# Designing a minibinder for Blastocystis eIF5A

The target is eukaryotic translation initiation factor 5A from Blastocystis.

Target sequence: MSDIEEFSDVDAGASNTEALKAGKIRKGDFIVINGKPCKVAEVSTSKTGKHGHAKATIVGLDIFTGRKYETICPTSHSVEAPVIKREEWQVTDMDEEGFLTLMNEACEEKFDCKVEEEAMKNGIREALDKGTETVLVTVVSAMDTEKVMDWKTIKE

Starting binder: SLEELEGIIRRFILNVKINIKLFIIQMRKGENPEEVLRKFKRIMRRLLEQFIRYVRKWIRKQQ

Predicted starting complex, target first:
């Protein structure tokens, strides 16, 4: 009973990471470092010790915060690569705190995104108040984190 | 000001037009028309509620 449930539960969930061999990581790839989804900024390899087992030193930037993280692992080992989703949503409203009312092309609604950056809030507010262009945001999701990362307007 | 009210009205009209277009696209796919209709009804109600809220706010600002 519990063995079946544990196996089923793990396998039935949507995967939010995938395996990637460290020796194949290149600048611009996405990997998990210290539990954070990072974009690889630098990769270097070195041979250490006898018999030539290479190690990769990988520097990545957290895709949400820009914070720098480093990891070192053998090139023969696997690291996790995050599954990243980018979705475009229409903004129909924003409250005083920055919570957005979002709608998409599948007629779905979303209410749990807050814009905290003042420049973005001011830009969205101004565009909504003017009412002449459709306001769109890009919501990026990775590893149970979701954030509004960009916005734009389009003409009818 | 009247300019502010005009902005509120333009925003509502724009949002309605876009969502009607998306509704038509979804209905043409034909995959779950009753569910698409229910979702569209919810969206239209939301847009109307937003519009009324902003118009009422504007009215209160006039006195």
């Amino acid at each position: 009973m519990s063995d079946i449930e544990e196996f089923s539960d793990v396998d039935a969930g949507a995967s939010n990471t995938e395996a990637l061999k460290a020796g194949k990581i290149r600048k611009g790839d996405f990997i998990v470092i210290n539990g954070k989804p990072c974009k690889v900024a630098e990769v270097s390899t070195s041979k250490t010790g006898k018999h030539g087992h290479a190690k990769a030193t990988i520097v990545g930037l957290d895709i949400f915060t820009g914070r720098k993280y480093e990891t070192i692992c053998p090139t023969s080992h696997s690291v996790e690569a995050p599954v990243i989703k980018r979705e475009e949503w229409q903004v129909t409203d924003m409250d005083e705190e920055g919570f957005l009312t979002l709608m998409n092309e599948a007629c779905e609604e979303k209410f749990d995104c807050k814009v905290e950056e003042e420049a973005m809030k001011n830009g969205i507010r101004e565009a909504l108040d003017k009412g002449t262009e459709t306001v769109l945001v890009t919501v990026v999701s990775a590893m149970d984190t979701e954030k509004v990362m960009d916005w734009k307007t389009i003409k009818e | 000001s009247l300019e502010e009210l005009e902005g509120i009205i333009r925003r509502f009209i724009l949002n309605v037009k876009i969502n009607i277009k998306l509704f038509i696209i979804q209905m043409r796919k034909g995959e779950n028309p009753e569910e698409v209709l229910r979702k569209f009804k919810r969206i239209m109600r939301r847009l109307l509620e937003q519009f009324i809220r902003y118009v009422r706010k504007w009215i209160r600002k006039q006195q």

Nothing here is measured: every structure and outcome is a computed prediction.

## 1. L22Q/Q26E

On the binder's first helix, L22 rests against target E105, while Q26 touches E105 and A106 and hydrogen-bonds to the E105 backbone. The predicted verdict on L22Q/Q26E is greatly reduced binding, so the starting design remains the incumbent, the best so far. No reliable pose emerges, but the new glutamate may repel the similarly charged E105.

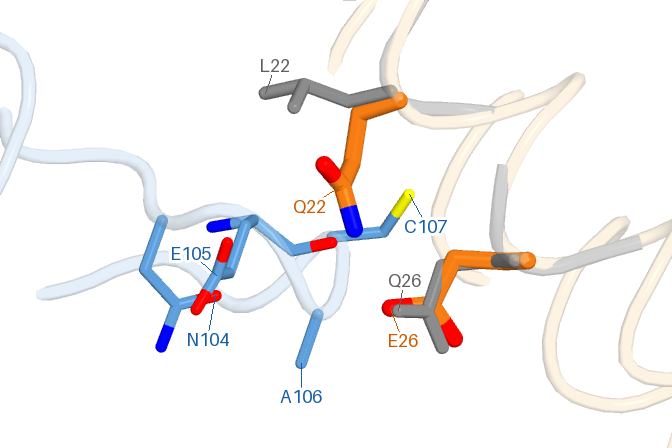
L22Q/Q26E laid onto the earlier pose near target N104, E105, A106 and C107, with old side chains gray, new ones orange and target residues blue. Only one of the repeated predictions is pictured each time, with dashes for its possible hydrogen bonds; the text follows the consensus of the predictions, so the two can differ.

## 2. N19Q/R42Y

Binder N19 hydrogen-bonds to target Q90, and R42, on the second helix, lies against target E109. Once N19Q/R42Y is made, the modelled interaction is severely undermined. The binder cannot be placed with confidence. Losing a positive charge beside E109 could hurt, though either mutation may be responsible.

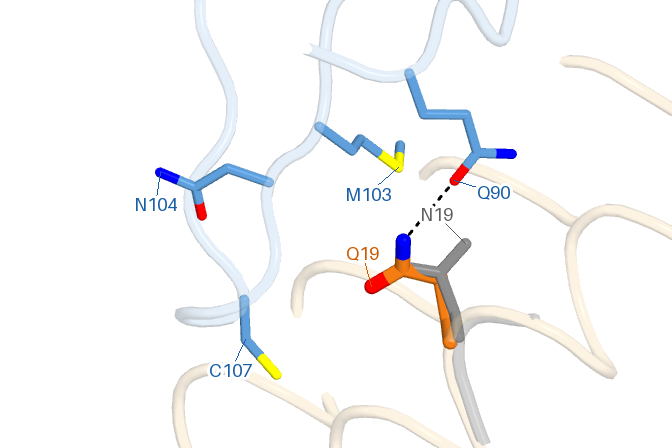
N19Q near target Q90, M103, N104 and C107.

## 3. I18N/I43V

Binder I18 touches target T134 from the first helix, and I43 meets target M103, C107 and E109 from the second. With I18N/I43V, the binder's predicted hold tightens greatly, and this variant becomes the incumbent.

N18 hydrogen-bonds to T134 and reaches target Q90, while the smaller V43 keeps M103 and E109. Nearby, binder N19 loses its bond to Q90 and L22 gains contact with M103. An amide plausibly suits the polar Q90 and T134 better than isoleucine does, but neither mutation is tested alone.

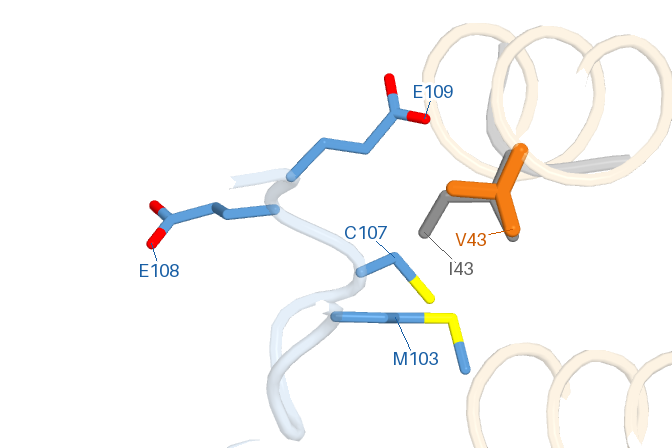
I43V near target M103, C107, E108 and E109.

## 4. K39R/Q50N

On the second helix, binder K39 touches target C107 and forms a salt bridge with E108; binder Q50 hydrogen-bonds to target T92 and touches D93. The computed verdict on K39R/Q50N is much weaker binding. There is no trustworthy pose to inspect, although asparagine, a carbon shorter than glutamine, might fail to reach T92.

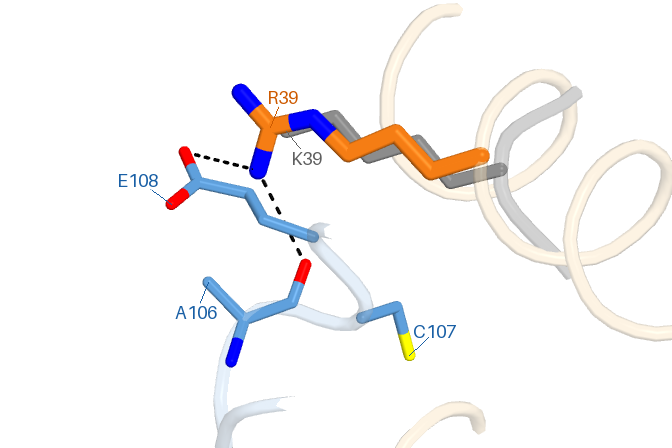
K39R near target A106, C107 and E108.

## 5. N19Q/K39R

Binder N19 now lies against target M103, while K39 pairs with target E108. Once N19Q/K39R is made, the predicted interaction is weakened. Q19 gains a hydrogen bond to target Q90, and R39 keeps the salt bridge while bonding to the target's A106 backbone. However, binder N15 loses its bond to the target's T92 backbone, and binder L22 leaves M103. These losses may outweigh the new bonds.

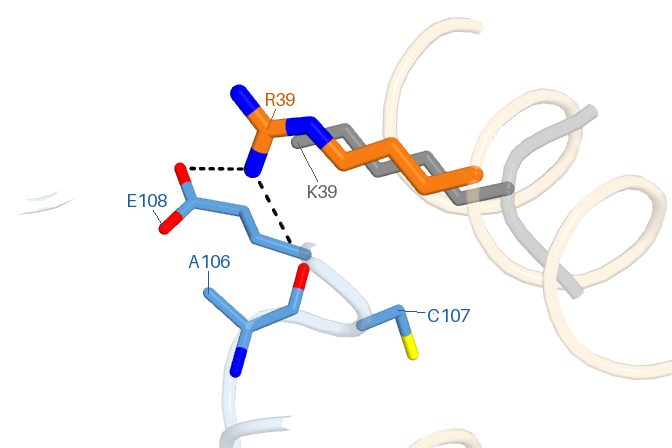
K39R beside target A106, C107 and E108.

## 6. N19H/K21A

Along the first helix, binder N19 touches target M103 and K21 forms a salt bridge with target E156. With N19H/K21A, the modelled hold loosens. Neither new residue keeps a lasting contact, and binder L22 again leaves M103. Both the missing charge pair and the altered packing could contribute.

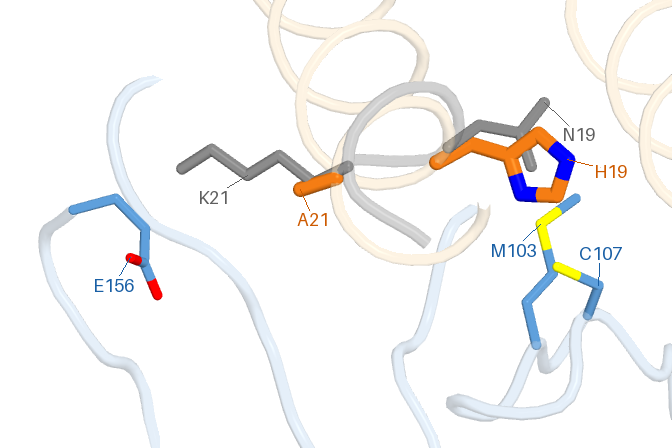
N19H/K21A with target M103, C107 and E156.

## 7. R10M/L14W

Early in the first helix, binder R10 hydrogen-bonds to the target's K130 backbone and lies along G131 and T132; binder L14 touches target E133. The predicted verdict on R10M/L14W is sharply reduced binding. No dependable pose results. Methionine cannot donate arginine's hydrogen bond, and tryptophan may be too bulky beside this loop.

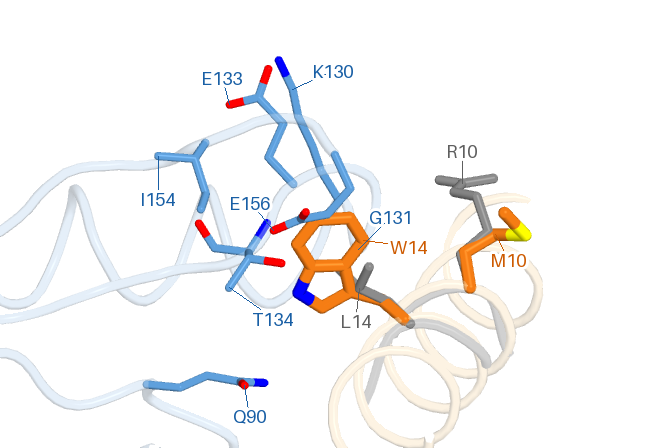
R10M/L14W laid onto the earlier pose, near target K130, G131, E133 and T134.

## 8. L14I/R42K

Binder L14 sits against target E133, and R42 against target E109. Once L14I/R42K is made, the computed interaction is badly undermined. I14 still touches E133, while K42 only grazes E109. Side-chain shape may matter, but these modest contact changes do not explain so large a drop.

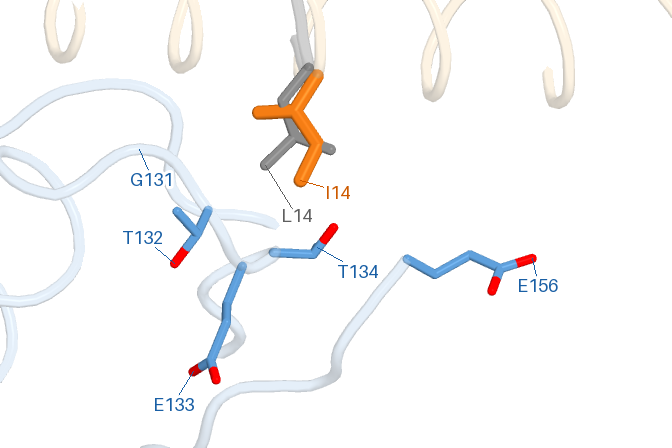
L14I near target G131, T132, E133, T134 and E156.

## 9. R10Q/F23V

Binder R10 engages target K130 through T132, whereas F23 only brushes target C107. With R10Q/F23V, the hold is predicted to loosen. V23 remains marginal, Q10 scarcely reaches its neighbors, and binder N15 loses its bond to the target's T92 backbone. The loss of arginine's reach seems the likelier cause, though it is not isolated.

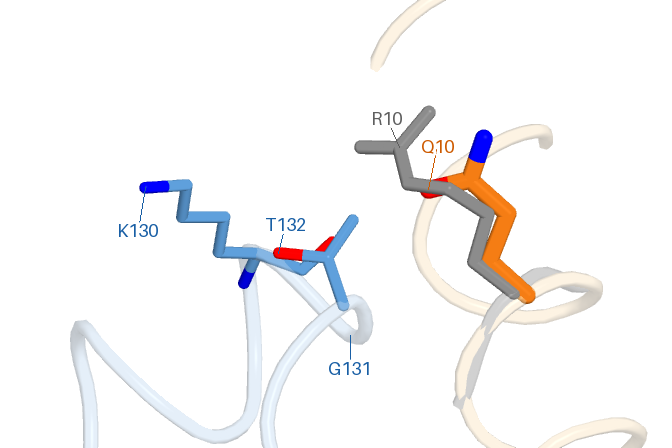
R10Q near target K130, G131 and T132.

## 10. Q26R/L47E

Binder Q26 bonds to the target's E105 backbone and touches A106, while binder L47 rests on target T92. The modelled verdict on Q26R/L47E is reduced binding. R26 bonds to the A106 backbone instead, E47 hardly meets T92, and binder R46 replaces Q50 as a hydrogen-bond partner of T92. A carboxylate may be a poor substitute for leucine so near the target's acidic D93.

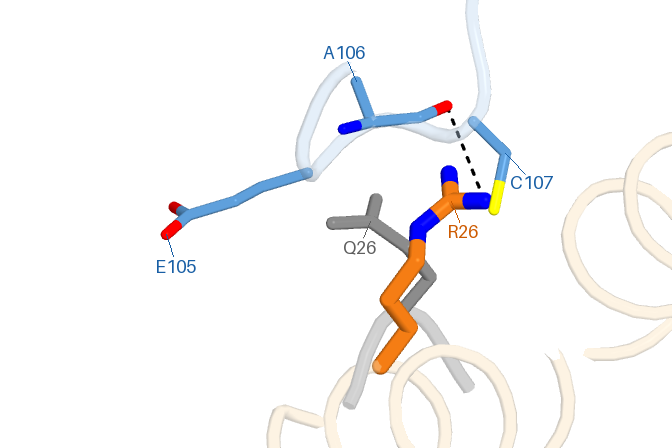
Q26R near target E105, A106 and C107.

## 11. R11Y/L14N

Binder R11 leans on target L128, and L14 on target E133. Once R11Y/L14N is made, the predicted interaction is greatly weakened, leaving no credible pose. Every replacement of L14 has accompanied a large loss, which suggests that leucine fits particularly well, although each came with another mutation.

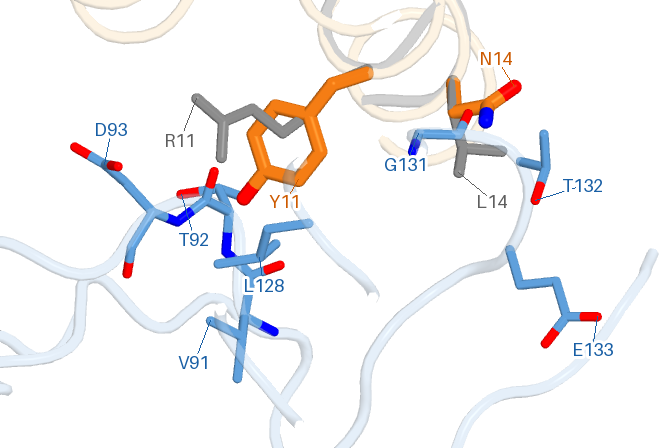
R11Y/L14N laid onto the earlier pose, near target T92, D93, L128 and E133.

## 12. N19L/I25K

Binder N19 touches target M103, while I25, farther along the first helix, has no consistent target contact. With N19L/I25K, the computed hold tightens, making this variant the incumbent.

L19 lies against M103 and K25 makes no lasting contact. The gain comes even though binder N15 loses its bond to target Q90 and binder V43 leaves M103. Leucine probably suits the nonpolar methionine better than asparagine, glutamine or histidine does. The added lysine could also help through longer-range attraction to this acidic surface.

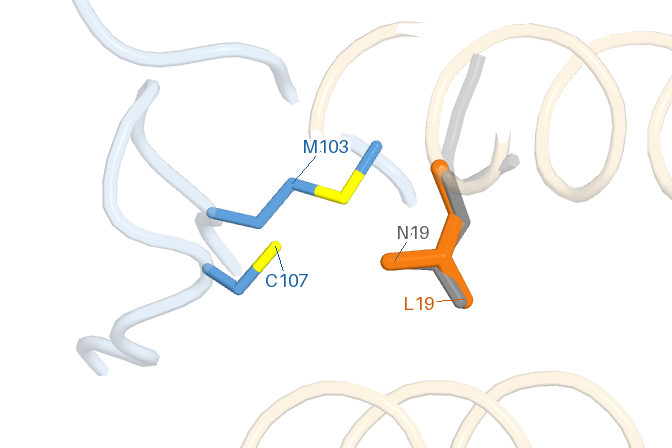
N19L near target M103 and C107.

## 13. R11L/Q26S

Binder R11 touches target L128, and Q26 bonds to the target's E105 backbone. The predicted verdict on R11L/Q26S is essentially unchanged binding, so the incumbent stays. L11 keeps the L128 contact, while S26 only skims E105. Binder N15 regains its bond to target Q90, and binder Q50 shifts its bond to the backbone of target T92. The Q26 bond seems dispensable, or else compensated.

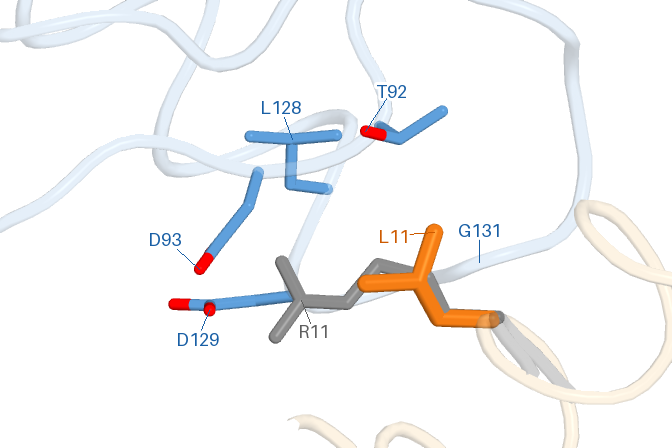
R11L near target T92, D93, L128, D129 and G131.

## 14. N15L/N18T

Binder N15 bonds to the target's T92 backbone, and N18 to target Q90 and T134. Once N15L/N18T is made, the modelled interaction is roughly preserved, and the incumbent is kept. Those hydrogen bonds disappear, though L15 still touches T92. Binder R11 picks up the T92 backbone bond and a salt bridge with target D93, which may offset the losses.

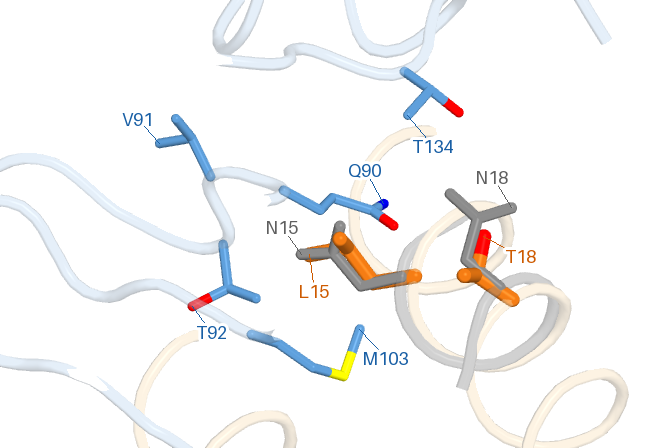
N15L/N18T near target Q90, V91, T92, M103 and T134.

## 15. F23L/K57R

Binder F23 grazes target C107, and K57, late in the second helix, forms a salt bridge with target E96. With F23L/K57R, the predicted hold is about the same, and neither mutation is carried forward. Neither new side chain stays in contact, but binder R11 pairs with target D93, perhaps making up for the lost bridge.

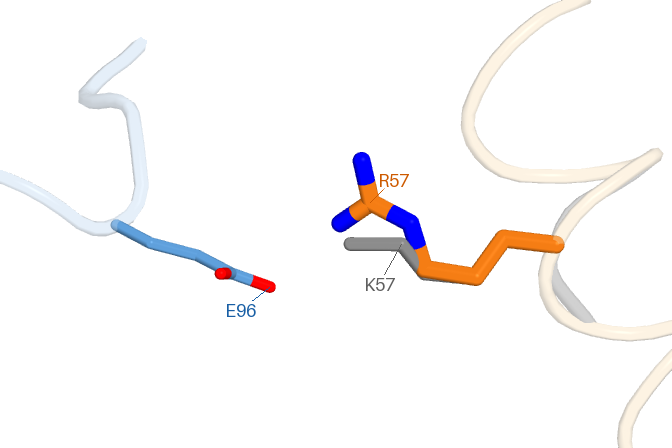
K57R with target E96.

## 16. L22A/R46H

Binder L22 touches target M103 and E105; binder R46 lies against target T101 and F111 and forms a salt bridge with E109. The computed verdict on L22A/R46H is little change in binding, so the incumbent stands. A22 retains only E105, and H46 hydrogen-bonds to E109. New salt bridges from binder R11 and K17 to target D93 and E156, respectively, may compensate.

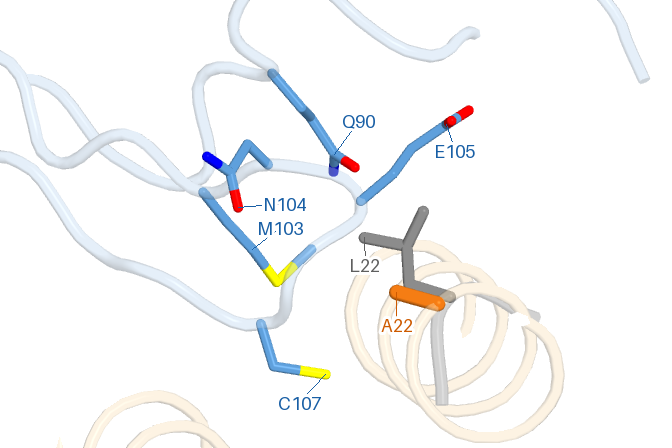
L22A near target Q90, M103, N104, E105 and C107.

## What this target wants from a binder

The best design carries I18N/N19L/I25K/I43V and is predicted to bind far better than the start.

Final binder: SLEELEGIIRRFILNVKNLIKLFIKQMRKGENPEEVLRKFKRVMRRLLEQFIRYVRKWIRKQQ

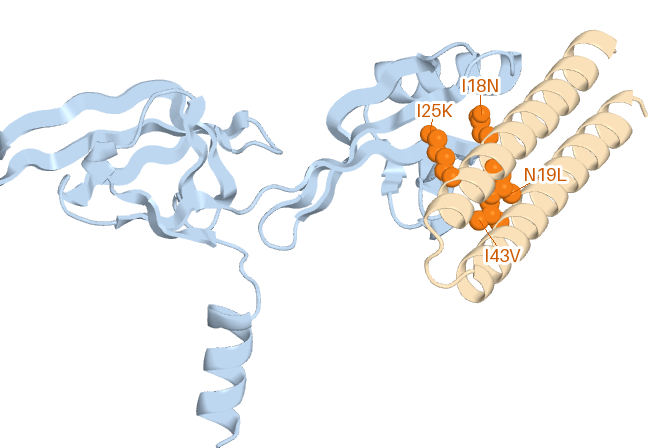
The final complex, with the target pale blue, the binder pale orange and side chains that differ from the start as orange spheres.

The predictions favor two helices that combine nonpolar packing with polar and positive side chains facing an acidic surface. Because mutations come in pairs, the preference at any single position is an inference.

On the binder's first helix, the favored residues are arginine at 10 for the target's K130 backbone, leucine at 14 beside target E133, asparagine at 18 between target Q90 and T134, leucine at 19 against target M103, and lysine at 21 for target E156. On the second, they are lysine at 39 and arginine at 42 facing target E108 and E109, a compact valine at 43, and leucine at 47 with glutamine at 50 over target T92. Binder R53 and Y54 engage target D93 but are never varied. Positions 11, 15, 18, 22, 23, 26, 46 and 57 each tolerate a replacement, with contacts rearranging elsewhere.

The predictions argue against replacing binder R10, L14 or R42, placing glutamate at 26 or 47, or putting a larger polar residue at 19. Even swaps between lysine and arginine at 39 and 42 accompany predicted losses, so matching charge alone may not be enough.